# A nanobody against a helical face of a CATRA-associated small protein

The surface covered by this nanobody is a helical face of the CATRA-Associated Small Protein domain-containing protein from Actinomadura. Arginines, glutamates and a histidine lie there beside a small patch of aliphatic side chains. All structures and binding effects described here are computed, and however reasonable they seem, none has been measured.

Target sequence: MEKPLQAEAIGILREVLEWRLPRVRWERVERRLDDVAGALAEGDPANLRNAVYALELSGPDRAARIEDVLVLAPPPPTRERVGELVHRLESSVETPPAQVASGREDDASAG

Starting nanobody: EVQLVESGGGVVQPGGSLRLSCVASRIISELYYMAWYRQTPGNQRDWLATITYSGITNYADSVKGRFTVSRDNAKNTVYLQMNSLRPEDTALYYCRDVLYDYWGQGTLVTVSS

Residues are numbered sequentially along each chain, not by an antibody scheme. In the binder's CDR1, Glu30 forms a salt bridge with target Arg79, while Tyr32 and Tyr33 lie along the same stretch of helix. CDR2 meets target Glu80 and His87, and CDR3 reaches from target Arg14 and Leu17 across to Val82, Val86 and Glu90. Each variant is built from, and compared with, the best design so far, called the template.

## The contacts around target Arg79 and Arg14

Y32V+L99I scores far below the starting design. In the template, binder Tyr32 rests against target Pro76 and Arg79, and binder Leu99 touches target Leu17, Arg79 and Val82 while making a backbone hydrogen bond to Arg14. Two β-branched replacements may fit these surfaces poorly, but the variant has no reliable pose, and neither edit can be singled out.

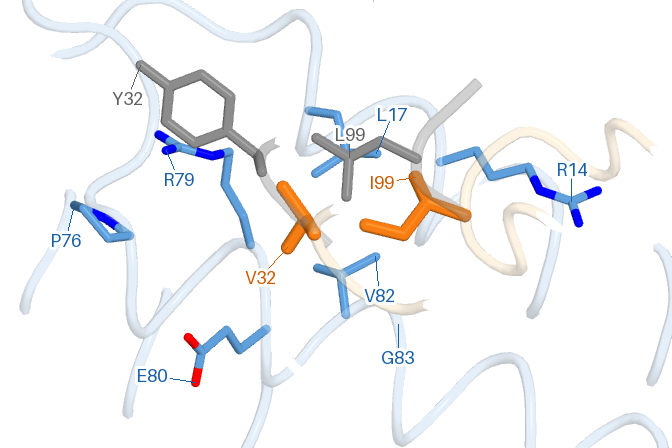
Y32V+L99I near target Arg14, Leu17, Pro76, Arg79 and Val82, with old side chains in gray, new ones in orange and target residues in blue. These views use one predicted model apiece and draw its polar contacts as dashes; the text follows the consensus of the predictions, so the two can differ.

G55L+D101N is predicted to stabilize the complex and becomes the template. Binder position 55 makes no lasting contact as glycine or leucine, and binder Asn101 lies against target Arg14 as the aspartate did. The contacts do not explain the gain, although they suggest that a negative charge at 101 is dispensable.

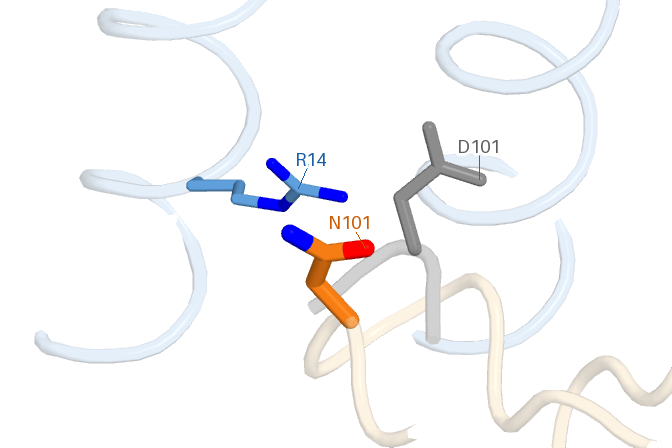
D101N beside target Arg14.

## CDR2, target Glu80 and the neighbouring loops

With S54A+L55G+Y100D, the modelled interaction gets much weaker, and no dependable pose emerges. Alanine lacks the hydroxyl with which binder Ser54 hydrogen-bonds to target Glu80, and aspartate puts a charge where binder Tyr100 covered target Leu17. Either change could be costly, as could the return to glycine at 55.

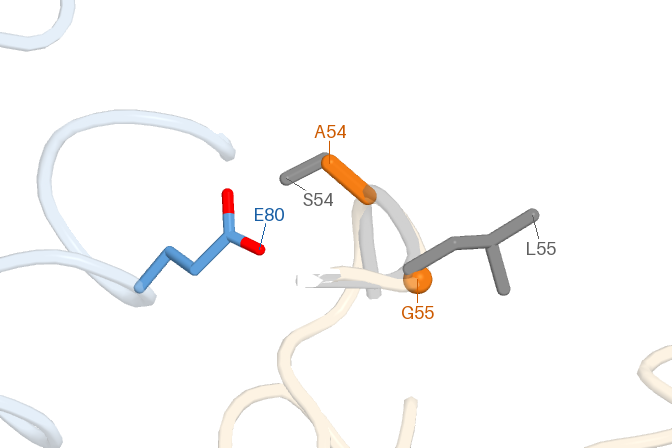
S54A+L55G near target Glu80, with the variant laid onto the template's pose.

Y33F+T52P is superior by the score, and both edits are carried forward. Binder Phe33 keeps the tyrosine's contacts with target Gly83, Glu84 and His87, so the ring appears sufficient. Binder Pro52 gives up the threonine's hydrogen bond to target Glu80 and only grazes that residue. The pose shifts, however, bringing binder Tyr53 and Leu55 against Glu80, the latter with a backbone hydrogen bond. Proline may favor a loop shape that wraps the glutamate, though its effect is not isolated.

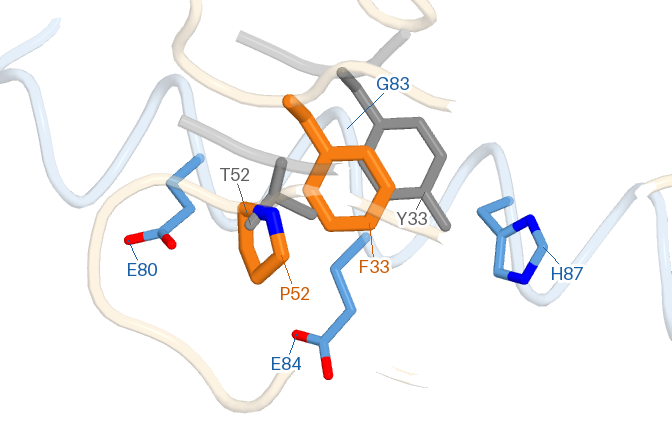
Y33F+T52P with target Glu80, Gly83, Glu84 and His87.

L55I+L99M+N101H is predicted to destabilize the complex severely. The edits disturb two sites at once: binder Leu55 at target Glu80 and Glu84, and binder Leu99 and Asn101 around target Arg14. Without a trustworthy pose, the loss cannot be assigned to either site.

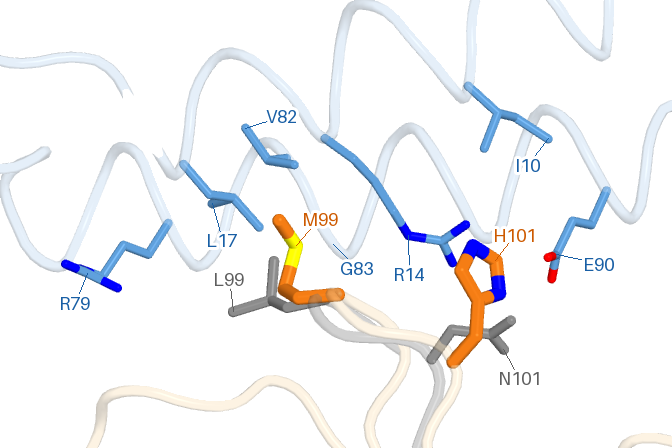
L99M+N101H laid onto the template's pose, near target Arg14, Leu17, Arg79 and Val82.

F33Y+P52L scores below the template. The restored binder Tyr33 touches the same residues as phenylalanine, and binder Leu52 contacts target Glu80 more fully than proline. Yet the nanobody moves, so that its Leu55 loses both packing and a backbone hydrogen bond at Glu80, and its Thr50 leaves target His87. The arrangement of the whole loop seems to matter more than direct contact at 52.

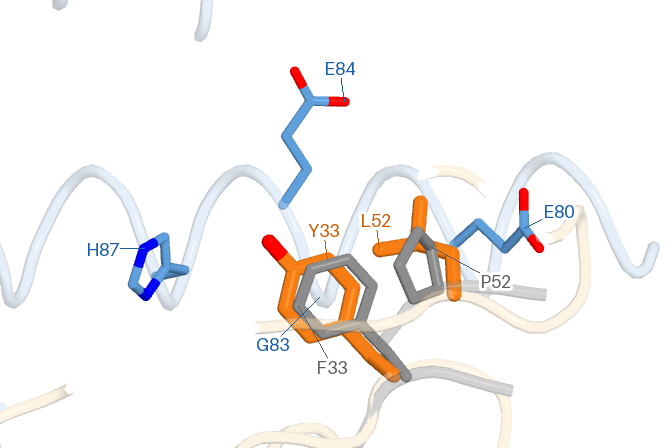
F33Y+P52L with target Glu80, Gly83, Glu84 and His87, the old binder laid onto the new pose.

L55F+T57L is inferior by the score. Binder Phe55 retains the leucine's contacts with target Glu80 and Glu84, and binder position 57 has no steady partner before or after. A shift in pose adds contact between binder Val98 and target His87, so the contacts offer no clear reason for the decline.

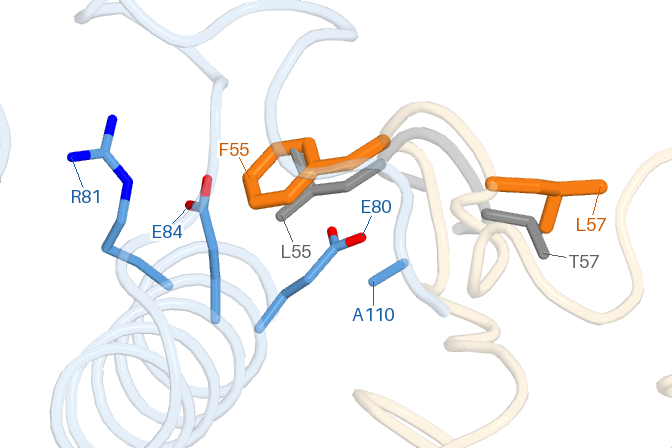
L55F+T57L near target Glu80, Arg81 and Glu84.

## Along the target helix, from Pro76 to Glu90

Under Y32H+R96M the modelled interaction becomes far weaker, and the nanobody cannot be placed with confidence. Histidine offers a smaller, more polar ring where binder Tyr32 covered target Pro76, Arg79 and Glu80. Methionine relieves the like-charge proximity of binder Arg96 to target Arg14, but cannot form its salt bridge with target Glu90, plausibly a poor exchange.

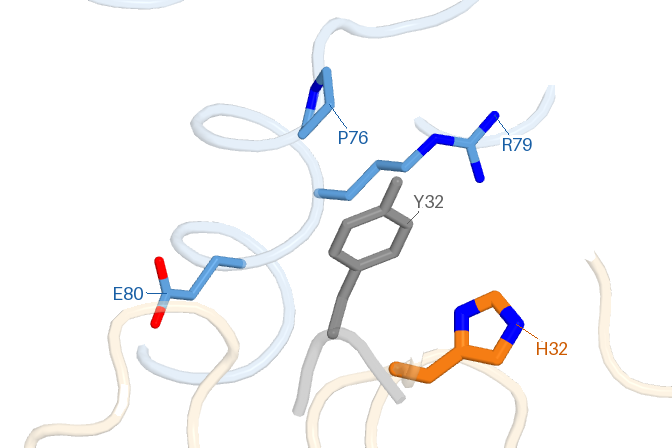
Y32H laid onto the template's pose, beside target Pro76, Arg79 and Glu80.

P52L+T57L+Y59E scores far below the template and yields no settled pose. Binder Pro52 only brushes target Glu80, and binder Thr57 and Tyr59 have no steady target partners, so lost contacts explain little. An indirect effect on CDR2 shape is possible, consistent with the earlier variant carrying Leu52.

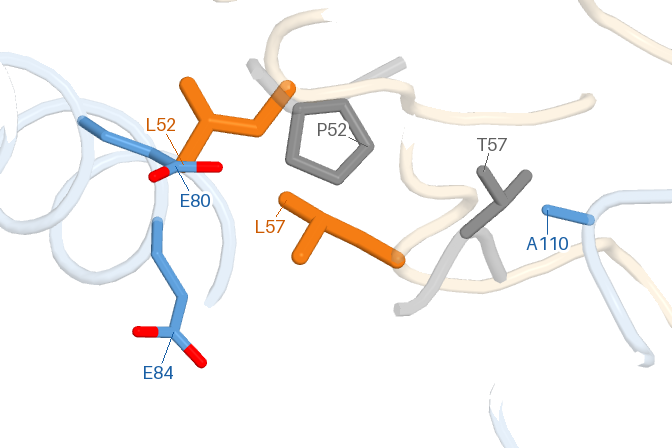
P52L+T57L laid onto the template's pose, near target Glu80 and Glu84.

For Y32A+R96T+Y100T, a large destabilization of the complex is predicted. Binder Ala32 no longer reaches target Pro76, binder Thr96 loses the salt bridge to target Glu90, and binder Thr100 makes only glancing contact with target Arg14 and Leu17. The shifted pose adds a backbone hydrogen bond between binder Ser29 and target Arg79, but also brings binder Arg45 near target Arg104. Shortening three large side chains apparently costs more than repositioning recovers.

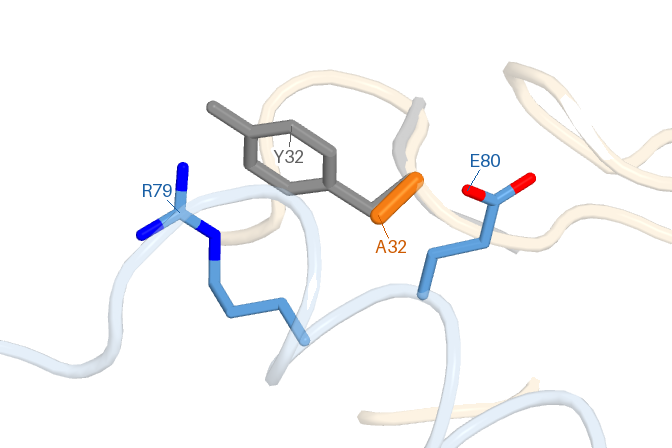
Y32A with target Arg79 and Glu80, the old binder laid onto the new pose.

T50P+I56L scores about level with the template, which is retained. Binder Pro50 meets target His87 as threonine did. As the pose adjusts, binder Leu56 skims target Gln99 and Ala101, and binder Trp47 gains contact with target Ser91. These peripheral additions bring no evident net benefit.

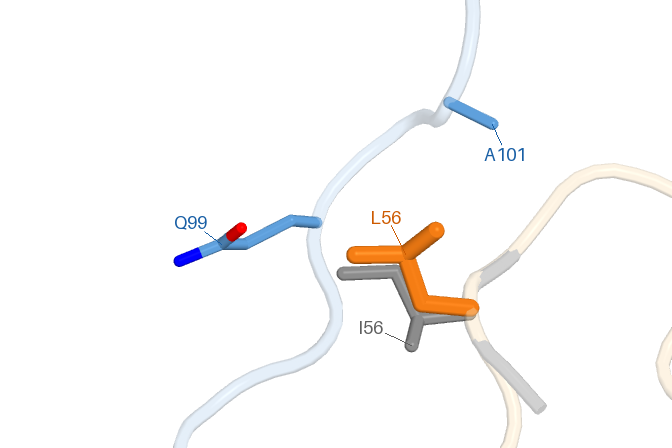
I56L near target Gln99 and Ala101, the old binder laid onto the new pose.

## The patch at target Leu17 and Val82, and its surroundings

L99Q+Y100D weakens the modelled interaction. Binder Gln99 keeps the backbone hydrogen bond to target Arg14 and the contact with Arg79, but loses Leu17, Val82 and Gly83. Binder Asp100 trades packing against target Leu17 for a salt bridge with Arg79, and the accompanying shift takes binder Tyr53 off target Glu80. The new ion pair probably fails to repay the loss of nonpolar contact.

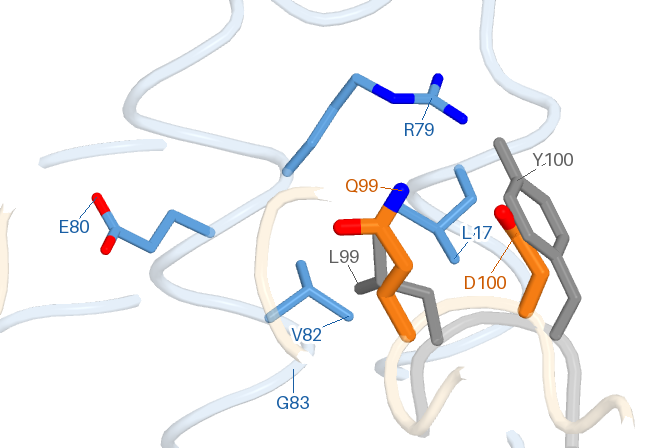
L99Q+Y100D with target Leu17, Arg79, Val82 and Gly83.

F33W+P52K is markedly inferior by the score, with no credible pose. Binder Phe33 lies over target Gly83, between Glu84 and His87, where an indole may be too large. Lysine also removes the backbone restraint of binder Pro52, and the two effects cannot be separated.

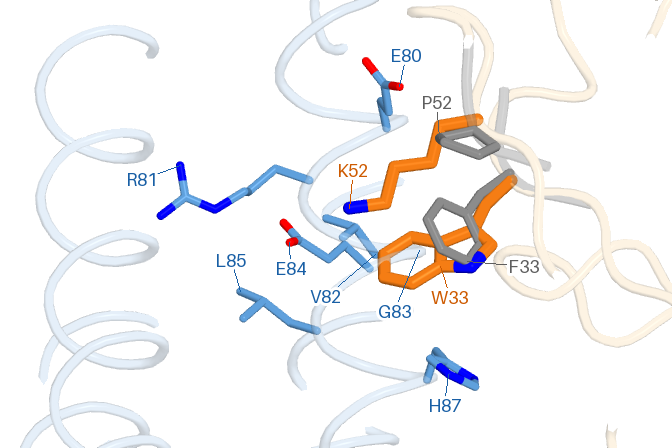
F33W+P52K laid onto the template's pose, near target Glu80, Gly83, Glu84 and His87.

S54P+N101Y is predicted to destabilize the complex greatly. Binder Ser54 makes both backbone and side-chain hydrogen bonds with target Glu80, whereas proline has neither an amide hydrogen nor a hydroxyl to donate. Tyrosine may also crowd target Arg14 where binder Asn101 fitted. Both readings are inferences, since the variant's placement is uncertain.

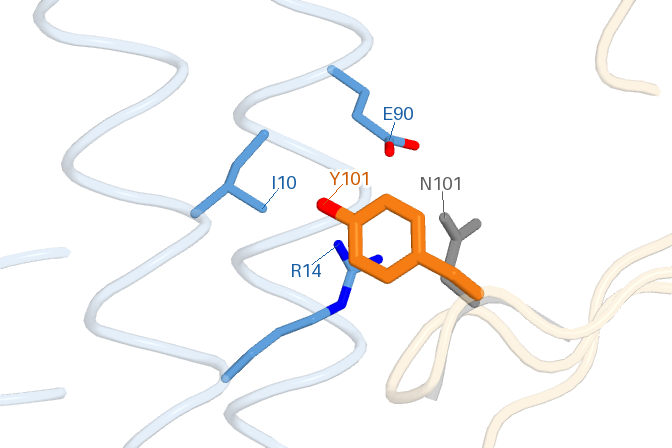
N101Y laid onto the template's pose, near target Ile10, Arg14 and Glu90.

L55Y+Y59F+L99A scores above the template and replaces it. Binder Ala99 keeps only the backbone hydrogen bond to target Arg14 and the contact with Val82. Binder Tyr55 still lies against target Glu80 and Glu84, without the leucine's backbone hydrogen bond, and binder Phe59 makes no steady contact. In the shifted pose, binder Val98 gains target His87 while binder Tyr53 loses its packing against Glu80. These contacts do not readily explain the gain, but they suggest that a large side chain at 99 is unnecessary.

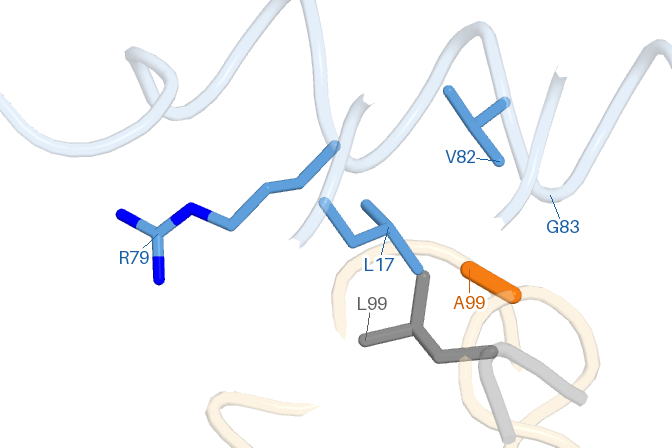
L99A with target Leu17, Arg79, Val82 and Gly83.

With S54D+Y100F, the modelled interaction gets weaker. Binder Asp54 loses both of the serine's hydrogen bonds to target Glu80, probably because the carboxylates repel, whereas binder Phe100 keeps target Leu17 and adds Arg79. The nanobody moves so that its Phe33 engages Glu80, but its Tyr55 leaves Glu80 and Glu84, and its Glu30 loses the salt bridge to Arg79. The contacts point toward S54D, without isolating it.

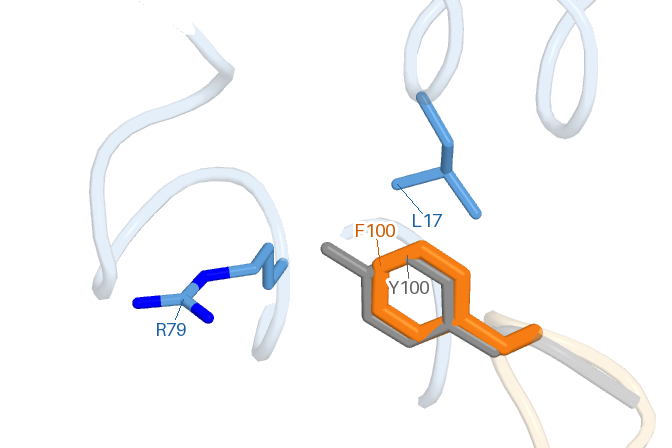
Y100F with target Leu17 and Arg79, the old binder laid onto the new pose.

## The interface as a whole

The best design carries Y33F+T52P+G55Y+Y59F+L99A+D101N. It scores far above the starting nanobody, and its interface is predicted with confidence.

Final sequence: EVQLVESGGGVVQPGGSLRLSCVASRIISELYFMAWYRQTPGNQRDWLATIPYSYITNFADSVKGRFTVSRDNAKNTVYLQMNSLRPEDTALYYCRDVAYNYWGQGTLVTVSS

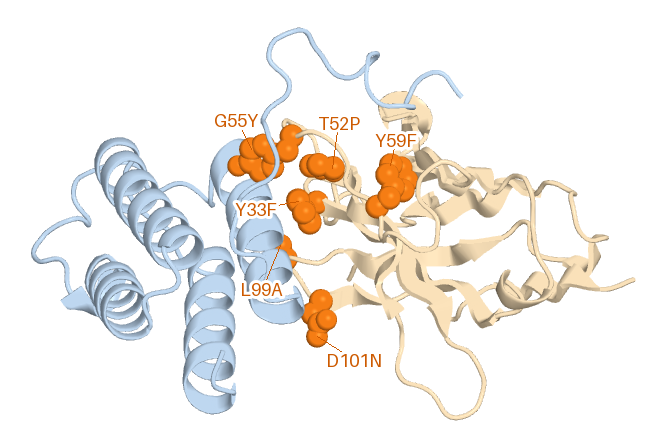
The final complex, with the target in pale blue, the binder in pale orange and side chains that differ from the start as orange spheres.

Because every variant combines edits, preferences at single positions remain inferences. Along the target helix, the predictions favor binder Tyr32 over target Pro76 and Arg79, and binder Phe33 over target Gly83, flanked by salt bridges from binder Glu30 to target Arg79 and from binder Arg96 to target Glu90. Around target Glu80, they favor a CDR2 with proline at 52, a small hydrogen-bond donor at 54, and tyrosine or leucine at 55.

In CDR3, the favored pattern is backbone hydrogen bonding from positions 98 and 99 to target Arg14, with alanine or leucine at 99, an aromatic ring at 100 against target Leu17, and a neutral asparagine at 101. The predictions argue against binders with acidic residues at 54 or 100, smaller side chains at 32, tryptophan at 33, rings at 101, or replacements for Pro52 and Arg96.